# A nanobody against the GspG C-terminal domain

The starting nanobody covered a patchwork of helices and loops on a type II secretion system protein GspG C-terminal domain-containing protein from Oceanidesulfovibrio indonesiensis. Its CDR1 and CDR3 lay along the helices, its framework and part of CDR3 met a stretch of loop, and CDR2 reached another.

Target: MMQSFVTKLLALGLSLGLIAGNAEDIERFYHEVTAQTLYVVSAMDMRNIGMMLDYEYVRTGRYPDKSRFEDWMRKTFKENQSRELALDVWGTPWEYSTSAKGKTFRLVSAGPDTLHGTDDDLVYTGP

Starting nanobody: QVQLVESGGGVVQPGRSLRLSCAASGSTFGIYNMGWYRQAPGKQRELVASINIGDGRTNYADSVKGRFTISRDNSKNTMYLQMNSLKPEDTAVYYCYALKLDFDLSGGPKVYRYWGQGTQVTVSS

Backbone model:
């Protein structure tokens, strides 16, 4: 019977920690894997949002205004998905902006430090 | 799959303190971040404080820095917000939240967000 990826990863981490005899090493390993995996999920979330923004642009000729972005998100994604996409994976609101006349957009995650305008900001732009 | 229950809200005079609690239950493995949002009537929801479970790093809104302290009991899935020197501007519904990373072999990694139902904090004379 196939075990989930998470179960296998945890079993490996537990085994390595038991060999080393240090529960702190197991916890650190899990934290490191989690931290790296969050970048992957961030990229997936930002791509999902960006693709639907591009669809809106094709449909209407412009990206939604900043003031309408939150409402647009709720209307565009299924209820559970819009709830999951309301914040970046680090718990910080997205920064969203458009250029003049709504022809380009910029979507920014504050990244792990949760501070916008810093080196770990993650940026997705369109078209 | 994760339930969050807030407690500790109430009505207090300016300058007083409150301590909010958020207890997480259910499938809590994989929670990597917890925190508090608040929403005053007619205003957008704003992040108040958060804590990273793995390294303990905290983040605070500028409006609460130095007055509020977020903490977590490692032996329990309970997070706290100590709110000192309360001001009328702190009046809001306070929501606990949690971020959970999970893996689905057919869907890959995904982050789930859970919210509590909120607890009212009112600061008035």
């Amino acid at each position: 019977m196939m075990q989930s990826f998470v179960t296998k990863l945890l079993a490996l981490g537990l085994s390595l920690g038991l060999i080393a005899g240090n529960a702190e090493d197991i916890e650190r390993f899990y934290h490191e894997v989690t931290a790296q995996t969050l970048y992957v999920v961030s990229a997936m979330d930002m791509r999902n949002i960006g693709m639907m923004l591009d669809y809106e642009y094709v449909r209407t000729g412009r990206y939604p205004d900043k003031s309408r972005f939150e409402d647009w998100m709720r209307k565009t994604f299924k209820e559970n998905q819009s709830r999951e996409l309301a914040l970046d994976v680090w718990g910080t609101p997205w920064e969203y902006s458009t250029s003049a006349k709504g022809k380009t957009f910029r979507l920014v995650s504050a990244g792990p430090d949760t501070l916008h305008g810093t080196d770990d900001d993650l940026v997705y732009t369109g078209p | 799959q994760v339930q969050l229950v807030e407690s500790g809200g109430g009505v207090v005079q300016p300058g007083r303190s409150l301590r909010l609690s958020c207890a997480a239950s259910g499938s809590t493995f994989g929670i990597y971040n917890m925190g508090w949002y608040r929403q005053a009537p007619g205003k957008q929801r704003e992040l108040v404080a958060s804590i990273n479970i793995g390294d303990g790093r905290t983040n605070y809104a500028d409006s609460v820095k130095g007055r509020f302290t977020i903490s977590r009991d490692n032996s329990k899935n309970t997070m706290y917000l100590q709110m000192n020197s309360l001001k009328p501007e702190d009046t809001a519904v306070y929501y606990c939240y949690a971020l959970k990373l999970d893996f689905d072999l057919s869907g890959g990694p995904k982050v789930y967000r859970y919210w509590g139902q909120g607890t009212q904090v009112t600061v008035s004379s």

Numbering is sequential along each chain, with no antibody scheme applied. Every structure and binding outcome here was computed, not measured. Each trial mutated the parent, meaning the best design so far.

## CDR1 and CDR3 along the helices

Trial 1 made Gly30→Lys and Tyr32→Arg in CDR1. Gly30 had grazed target Tyr30, while Tyr32 had packed against target Thr34 and Leu38 and hydrogen-bonded to the Val89 backbone. The pair was predicted to be highly detrimental to binding. No reliable pose emerged, perhaps because charged side chains suited this largely nonpolar patch poorly.

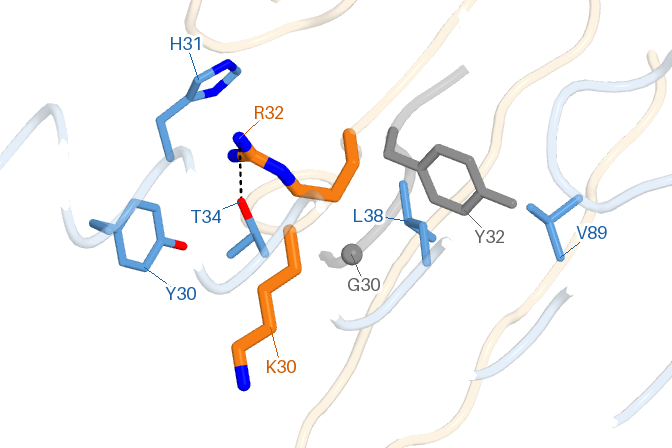
Gly30→Lys and Tyr32→Arg by target Tyr30, Thr34, Leu38 and Val89, with old side chains gray, new ones orange and target residues blue. Each close-up shows one of several predicted models, with close polar atoms joined by dashes; a bond that most other predictions lack is treated as absent in the text.

Trial 2 combined Gly30→Phe with Leu105→Thr in CDR3, replacing residues that had only brushed target Tyr30 and Gln3, respectively. Predicted affinity held. Phe30 packed against target Tyr30, and the Thr105 backbone hydrogen-bonded to target Gln3. However, the pose shifted and binder Tyr37 and Val111 lost packing, possibly cancelling those gains.

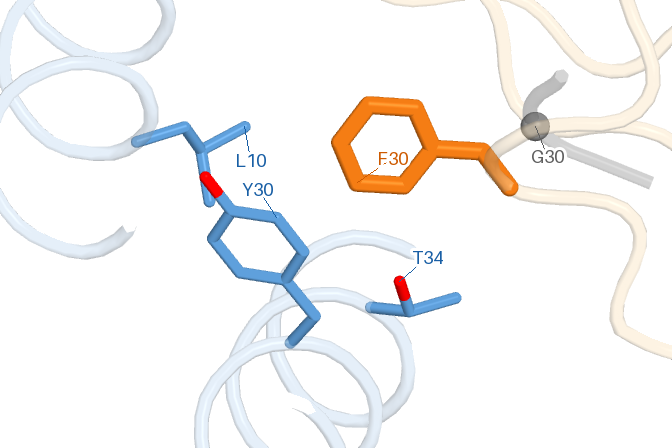
Gly30→Phe beside target Leu10, Tyr30 and Thr34.

Trial 3 made Asn52→Asp in CDR2 and Lys110→Gly in CDR3. Asn52 had no stable contact, and Lys110 had skimmed target Val41. Modelled binding was essentially untouched. Asp52 remained unengaged and Gly110 grazed target Val41 and Arg83, suggesting that neither old side chain contributed much.

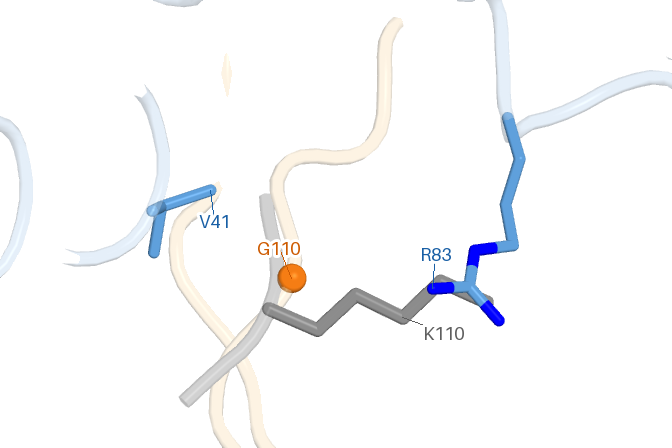
Lys110→Gly near target Val41 and Arg83.

Trial 4 paired Phe29→Thr with Tyr112→Ser. Phe29 had packed against target Leu10 and Tyr30, while Tyr112 had brushed target Glu84. The mutations were predicted to be neutral. Thr29 only grazed target Tyr30, and Ser112 skimmed target Ser82 and Arg83. The ring's packing seemed dispensable, although new contact between binder Arg57 and target Asp113 may have compensated.

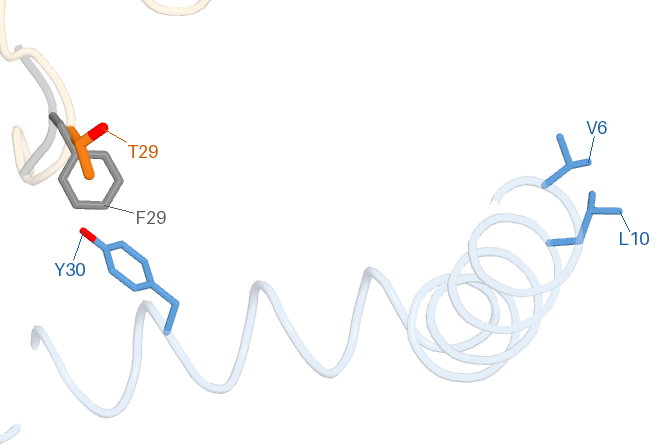
Phe29→Thr near target Val6, Leu10 and Tyr30.

## CDR2, CDR3 and the surrounding surface

Trial 5 introduced Gly54→Ala in CDR2 and Leu105→Tyr. The old residues had lightly touched target His31 and Gln3, respectively. Predicted affinity rose, and this design became the parent. Ala54 packed against target His31, whereas Tyr105 found no lasting contact. A methyl group filling a small gap was the likelier explanation, though neither mutation was tested alone.

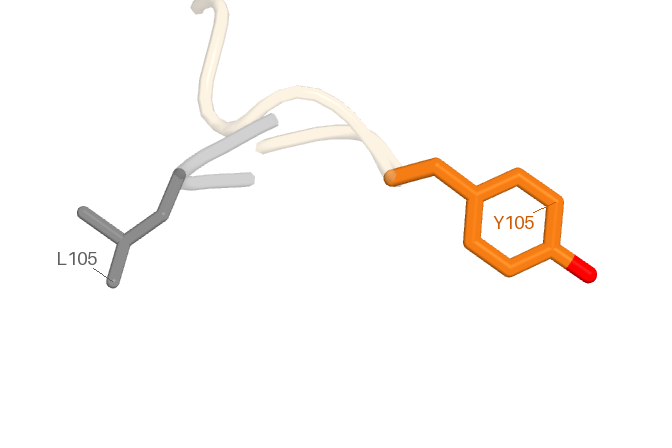
Leu105→Tyr, with the old binder laid onto the new pose and no target residue near enough to draw.

Trial 6 made Arg57→His and Arg113→Trp. Arg57 had grazed target Asp113. Binder Arg113 had formed a salt bridge with target Asp45, packed against Glu84 and hydrogen-bonded to the backbones of Glu84, Leu87 and Asp88. Modelled binding stayed about the same. His57 lost contact, but Trp113 packed against target Arg83, Glu84 and Leu87 and bonded backbone to backbone with Ser82. Framework Arg45 also gained a salt bridge to target Glu84, so one network apparently substituted for another.

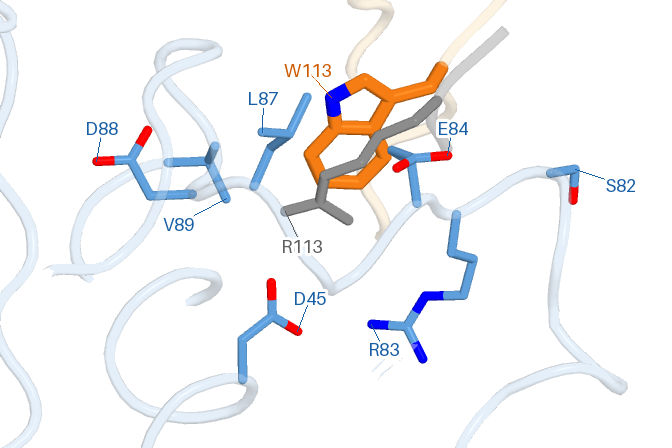
Arg113→Trp among target Asp45, Ser82, Arg83, Glu84 and Leu87.

Trial 7 combined Gly30→Asn with Leu101→Glu. Gly30 had skimmed target Tyr30, and CDR3's Leu101 had rested on target Thr34, Thr37 and Leu38. The pair was predicted to harm binding severely, and no dependable pose was found. Burying a carboxylate where leucine had been would plausibly be costly, but Asn30 may also have contributed.

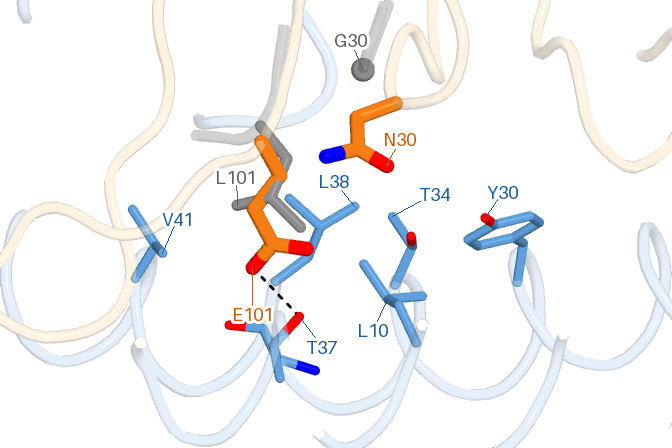
Gly30→Asn and Leu101→Glu by target Tyr30, Thr34, Thr37 and Leu38.

## The target's loops

Trial 8 made Lys110→Glu and Arg113→Asp. Lys110 had brushed target Val41, while Arg113 had held its salt bridge to target Asp45 and its bonds to the loop backbone. Predicted affinity rose, and both mutations were carried forward. Glu110 hydrogen-bonded to target Ser82 and formed a salt bridge with Arg83. Binder Asp113 bonded to the backbones of target Ser82 and Glu84, despite lying near Glu84's like charge. Binder Val111 added a backbone bond to target Ser82, and binder Arg45 paired with target Glu84. Because Trp113 had produced some of these contacts without a gain, Glu110 may have mattered, but the pair shared the credit.

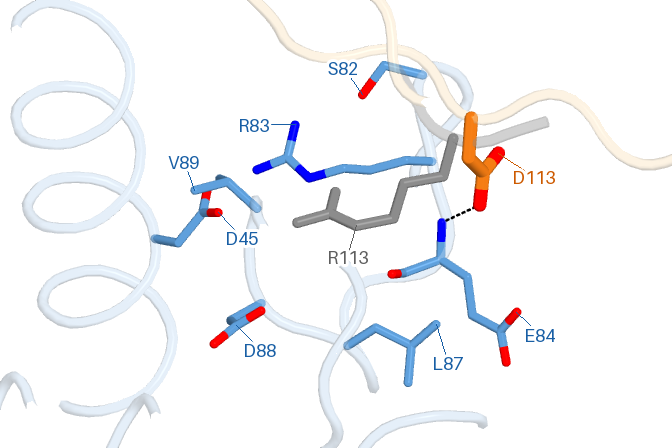
Arg113→Asp among target Asp45, Ser82, Arg83, Glu84 and Leu87.

Trial 9 tested Ser50→Pro alone, at a CDR2 position that had just reached target Thr114. Modelled binding improved, making this the new parent. Pro50 packed against target Thr114, binder Tyr32 and Leu47 gained packing on target Val89 and Thr92, and binder Asn33 hydrogen-bonded to the target Trp90 backbone. Proline's rigid ring may have settled the neighbouring strands against these loops. The gain came even though Glu110 lost its salt bridge and Val111 its packing on target Val89.

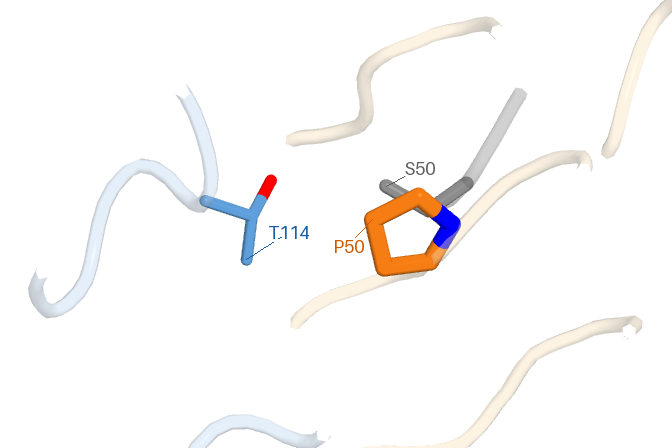
Ser50→Pro beside target Thr114.

Trial 10 made Tyr32→Gly and Asn59→Leu. Tyr32 had packed against target Thr34, Leu38 and Val89 and bonded to the Val89 backbone. Asn59 had hydrogen-bonded to target Thr114 and the Asp113 backbone and leaned on Leu115. The mutations were predicted to be strongly detrimental, leaving no trustworthy pose. Glycine has no ring and leucine no side-chain hydrogen bonds, so two anchors were probably lost together.

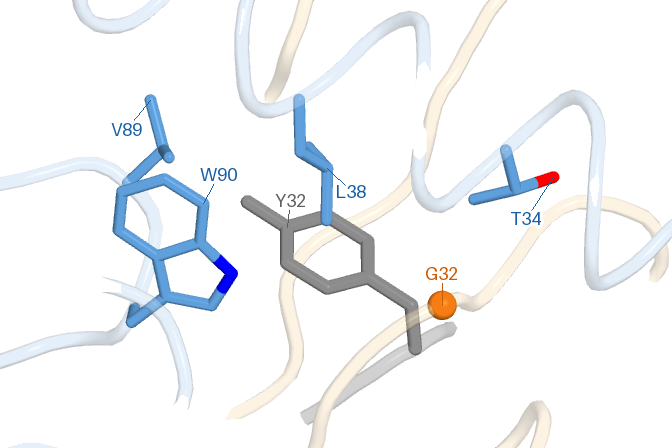
Tyr32→Gly by target Thr34, Leu38, Val89 and Trp90.

## The tip of CDR3

Trial 11 introduced Asp104→Val and Tyr105→Asn, both at positions that had barely reached target Gln3. Predicted affinity held. Neither replacement kept a stable contact, suggesting that this tip mostly faced solvent. Binder Phe29 lost contact with target Leu14 at no evident cost.

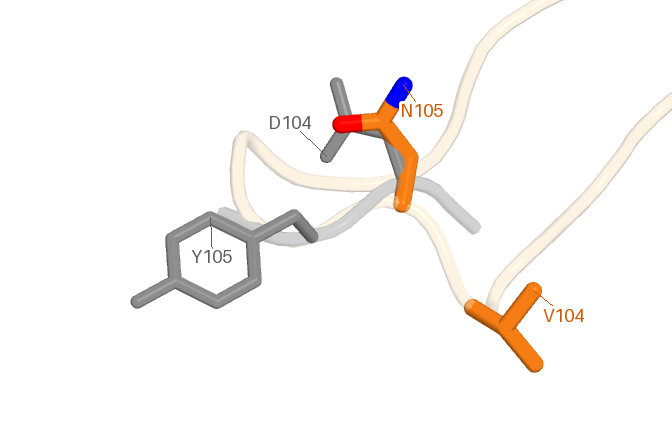
Asp104→Val and Tyr105→Asn, with the old binder laid onto the new pose and no target residue near enough to draw.

Trial 12 made Tyr105→Ile alone, again replacing the ring that had grazed target Gln3. Modelled binding was about unchanged. Ile105 made no persistent contact, and Phe29 again left target Leu14. The tyrosine thus appeared dispensable, which pointed further toward Ala54 as the source of the gain in trial 5.

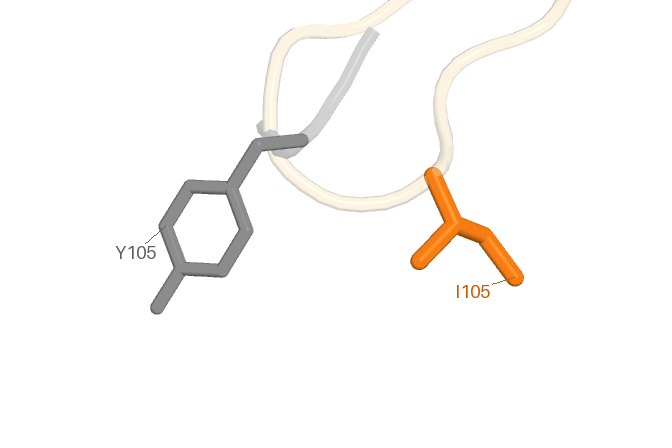
Tyr105→Ile, with the old binder laid onto the new pose and no target residue near enough to draw.

## Where CDR1 and CDR3 meet the helical face

Trial 13 combined Gly30→Ala with Leu101→Phe. Gly30 had brushed target Tyr30, and Leu101 had packed against target Thr34 and Thr37. The pair was predicted to be detrimental. Both replacements kept those contacts, and binder Val111 regained target Val89, but binder Phe29 and Tyr32 lost packing on target Leu14 and Val89, respectively. The added bulk may have nudged CDR1 aside.

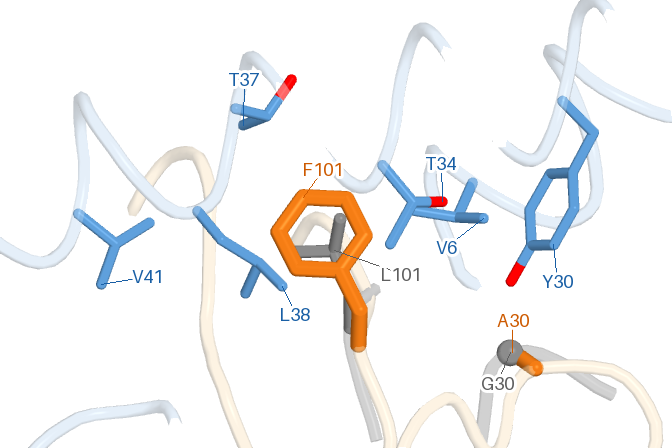
Gly30→Ala and Leu101→Phe by target Tyr30, Thr34, Thr37 and Leu38.

Trial 14 made Asn33→Ile and Asp102→Asn. Asn33 had hydrogen-bonded to the target Trp90 backbone, and Asp102 to target Thr7. Predicted affinity fell sharply, and no convincing pose remained. Isoleucine's side chain cannot hydrogen-bond, making it the likelier cause, although the lost charge at 102 could also have mattered.

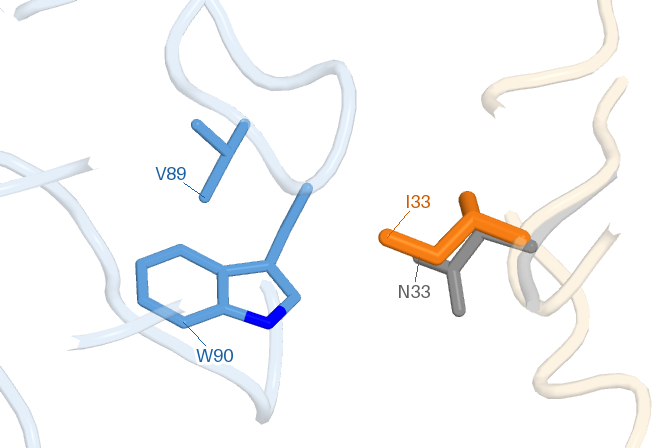
Asn33→Ile by target Val89 and Trp90, with the variant laid onto the earlier design's pose.

Trial 15 tested Phe29→Tyr, where the ring had nestled among target Thr7, Leu10, Ala11, Leu14 and Tyr30. Modelled binding was essentially untouched. Tyr29 kept only the packing on target Tyr30, and binder Arg57 lost its packing on target Asp113. As in trial 4, the contacts at position 29 seemed to matter less than their extent suggested.

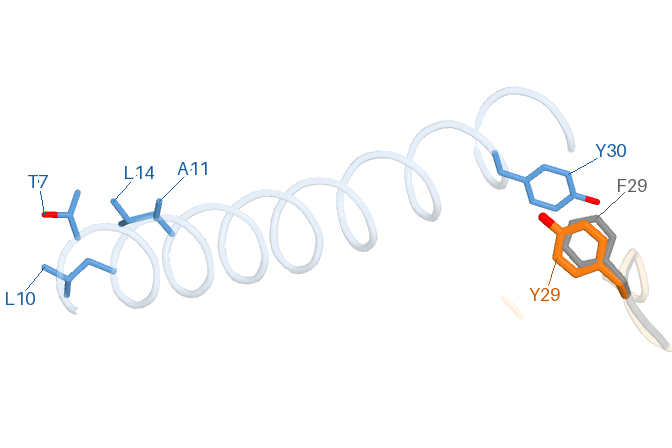
Phe29→Tyr among target Thr7, Leu10, Ala11, Leu14 and Tyr30.

Trial 16 paired Leu101→Val with Glu110→Arg. Leu101 had rested on target Thr34 and Thr37, while Glu110 had packed against and hydrogen-bonded to target Ser82. The mutations were predicted to weaken binding. Val101 reached only target Thr34, Arg110 merely grazed target Ser82, and binder Tyr32 lost packing on target Val89. Shorter reach at 101 or a positive charge near target Arg83 could each have been responsible.

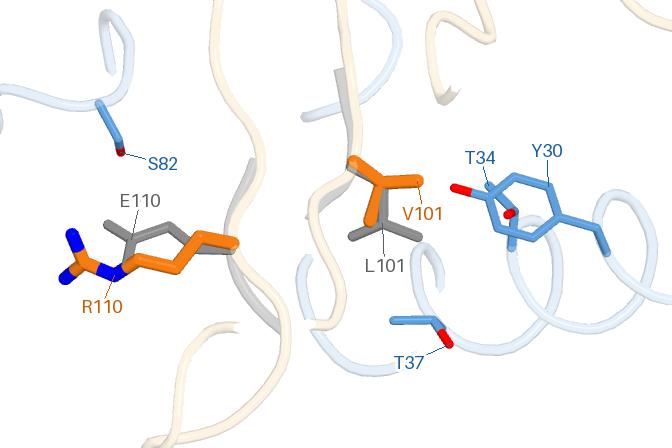
Leu101→Val and Glu110→Arg by target Thr34, Thr37 and Ser82.

Trial 17 made Phe29→Thr and Tyr32→Trp. Phe29 had filled the patch around target Leu10 and Tyr30, while Tyr32 had packed against target Thr34, Leu38 and Val89 and bonded to the Val89 backbone. Predicted affinity fell steeply. Thr29 lost contact, and Trp32 kept the packing and added target Trp90 but lacked the hydrogen bond. Since Thr29 had been tolerated in an earlier parent, the missing tyrosine hydroxyl was the stronger suspect.

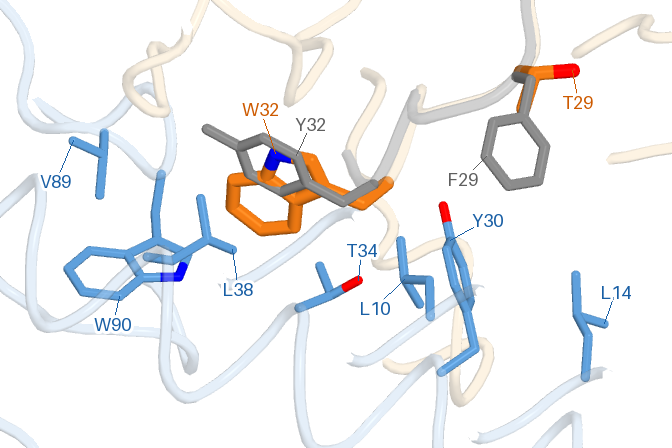
Phe29→Thr and Tyr32→Trp by target Leu10, Tyr30, Thr34, Leu38, Val89 and Trp90.

## The whole interface

The best design came from trial 9 and carried Ser50→Pro, Gly54→Ala, Leu105→Tyr, Lys110→Glu and Arg113→Asp. It was predicted to bind far better than the starting nanobody, with a confidently modelled interface.

Final nanobody: QVQLVESGGGVVQPGRSLRLSCAASGSTFGIYNMGWYRQAPGKQRELVAPINIADGRTNYADSVKGRFTISRDNSKNTMYLQMNSLKPEDTAVYYCYALKLDFDYSGGPEVYDYWGQGTQVTVSS

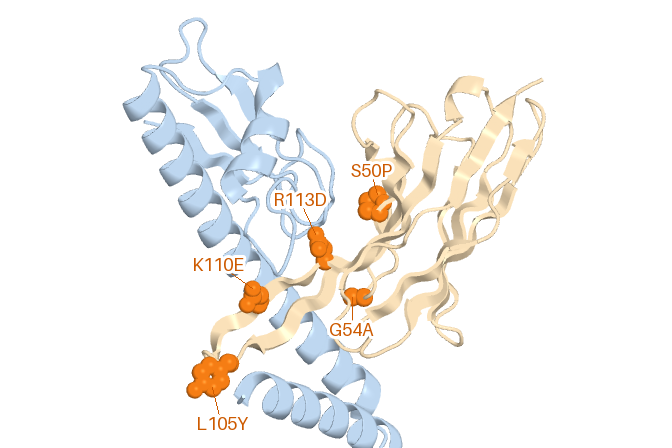
The final complex, with the target pale blue, the binder pale orange and side chains differing from the start as orange spheres.

On the helical face, the predictions favored binder Tyr32, offering a ring to target Thr34 and Leu38 and a hydroxyl to the Val89 backbone, and a medium aliphatic side chain, Leu101, over target Thr34 and Thr37. They also favored keeping binder Asn33, Asn59 and Asp102 as hydrogen-bonding partners for target Trp90, Thr114 and Thr7. All these residues were mutated only in pairs, so their individual importance remained an inference.

Elsewhere, the predictions favored compact packing, most clearly binder Pro50 against target Thr114 and probably Ala54 against target His31. Acidic residues at binder 110 and 113 together suited the target loop from Ser82 to Glu84, with framework Arg45 countering Glu84. Binder positions 29, 104 and 105 appeared permissive. The predictions argued against replacing Tyr32, stripping the polar anchors, charging or resizing Leu101, and returning a positive charge to position 110.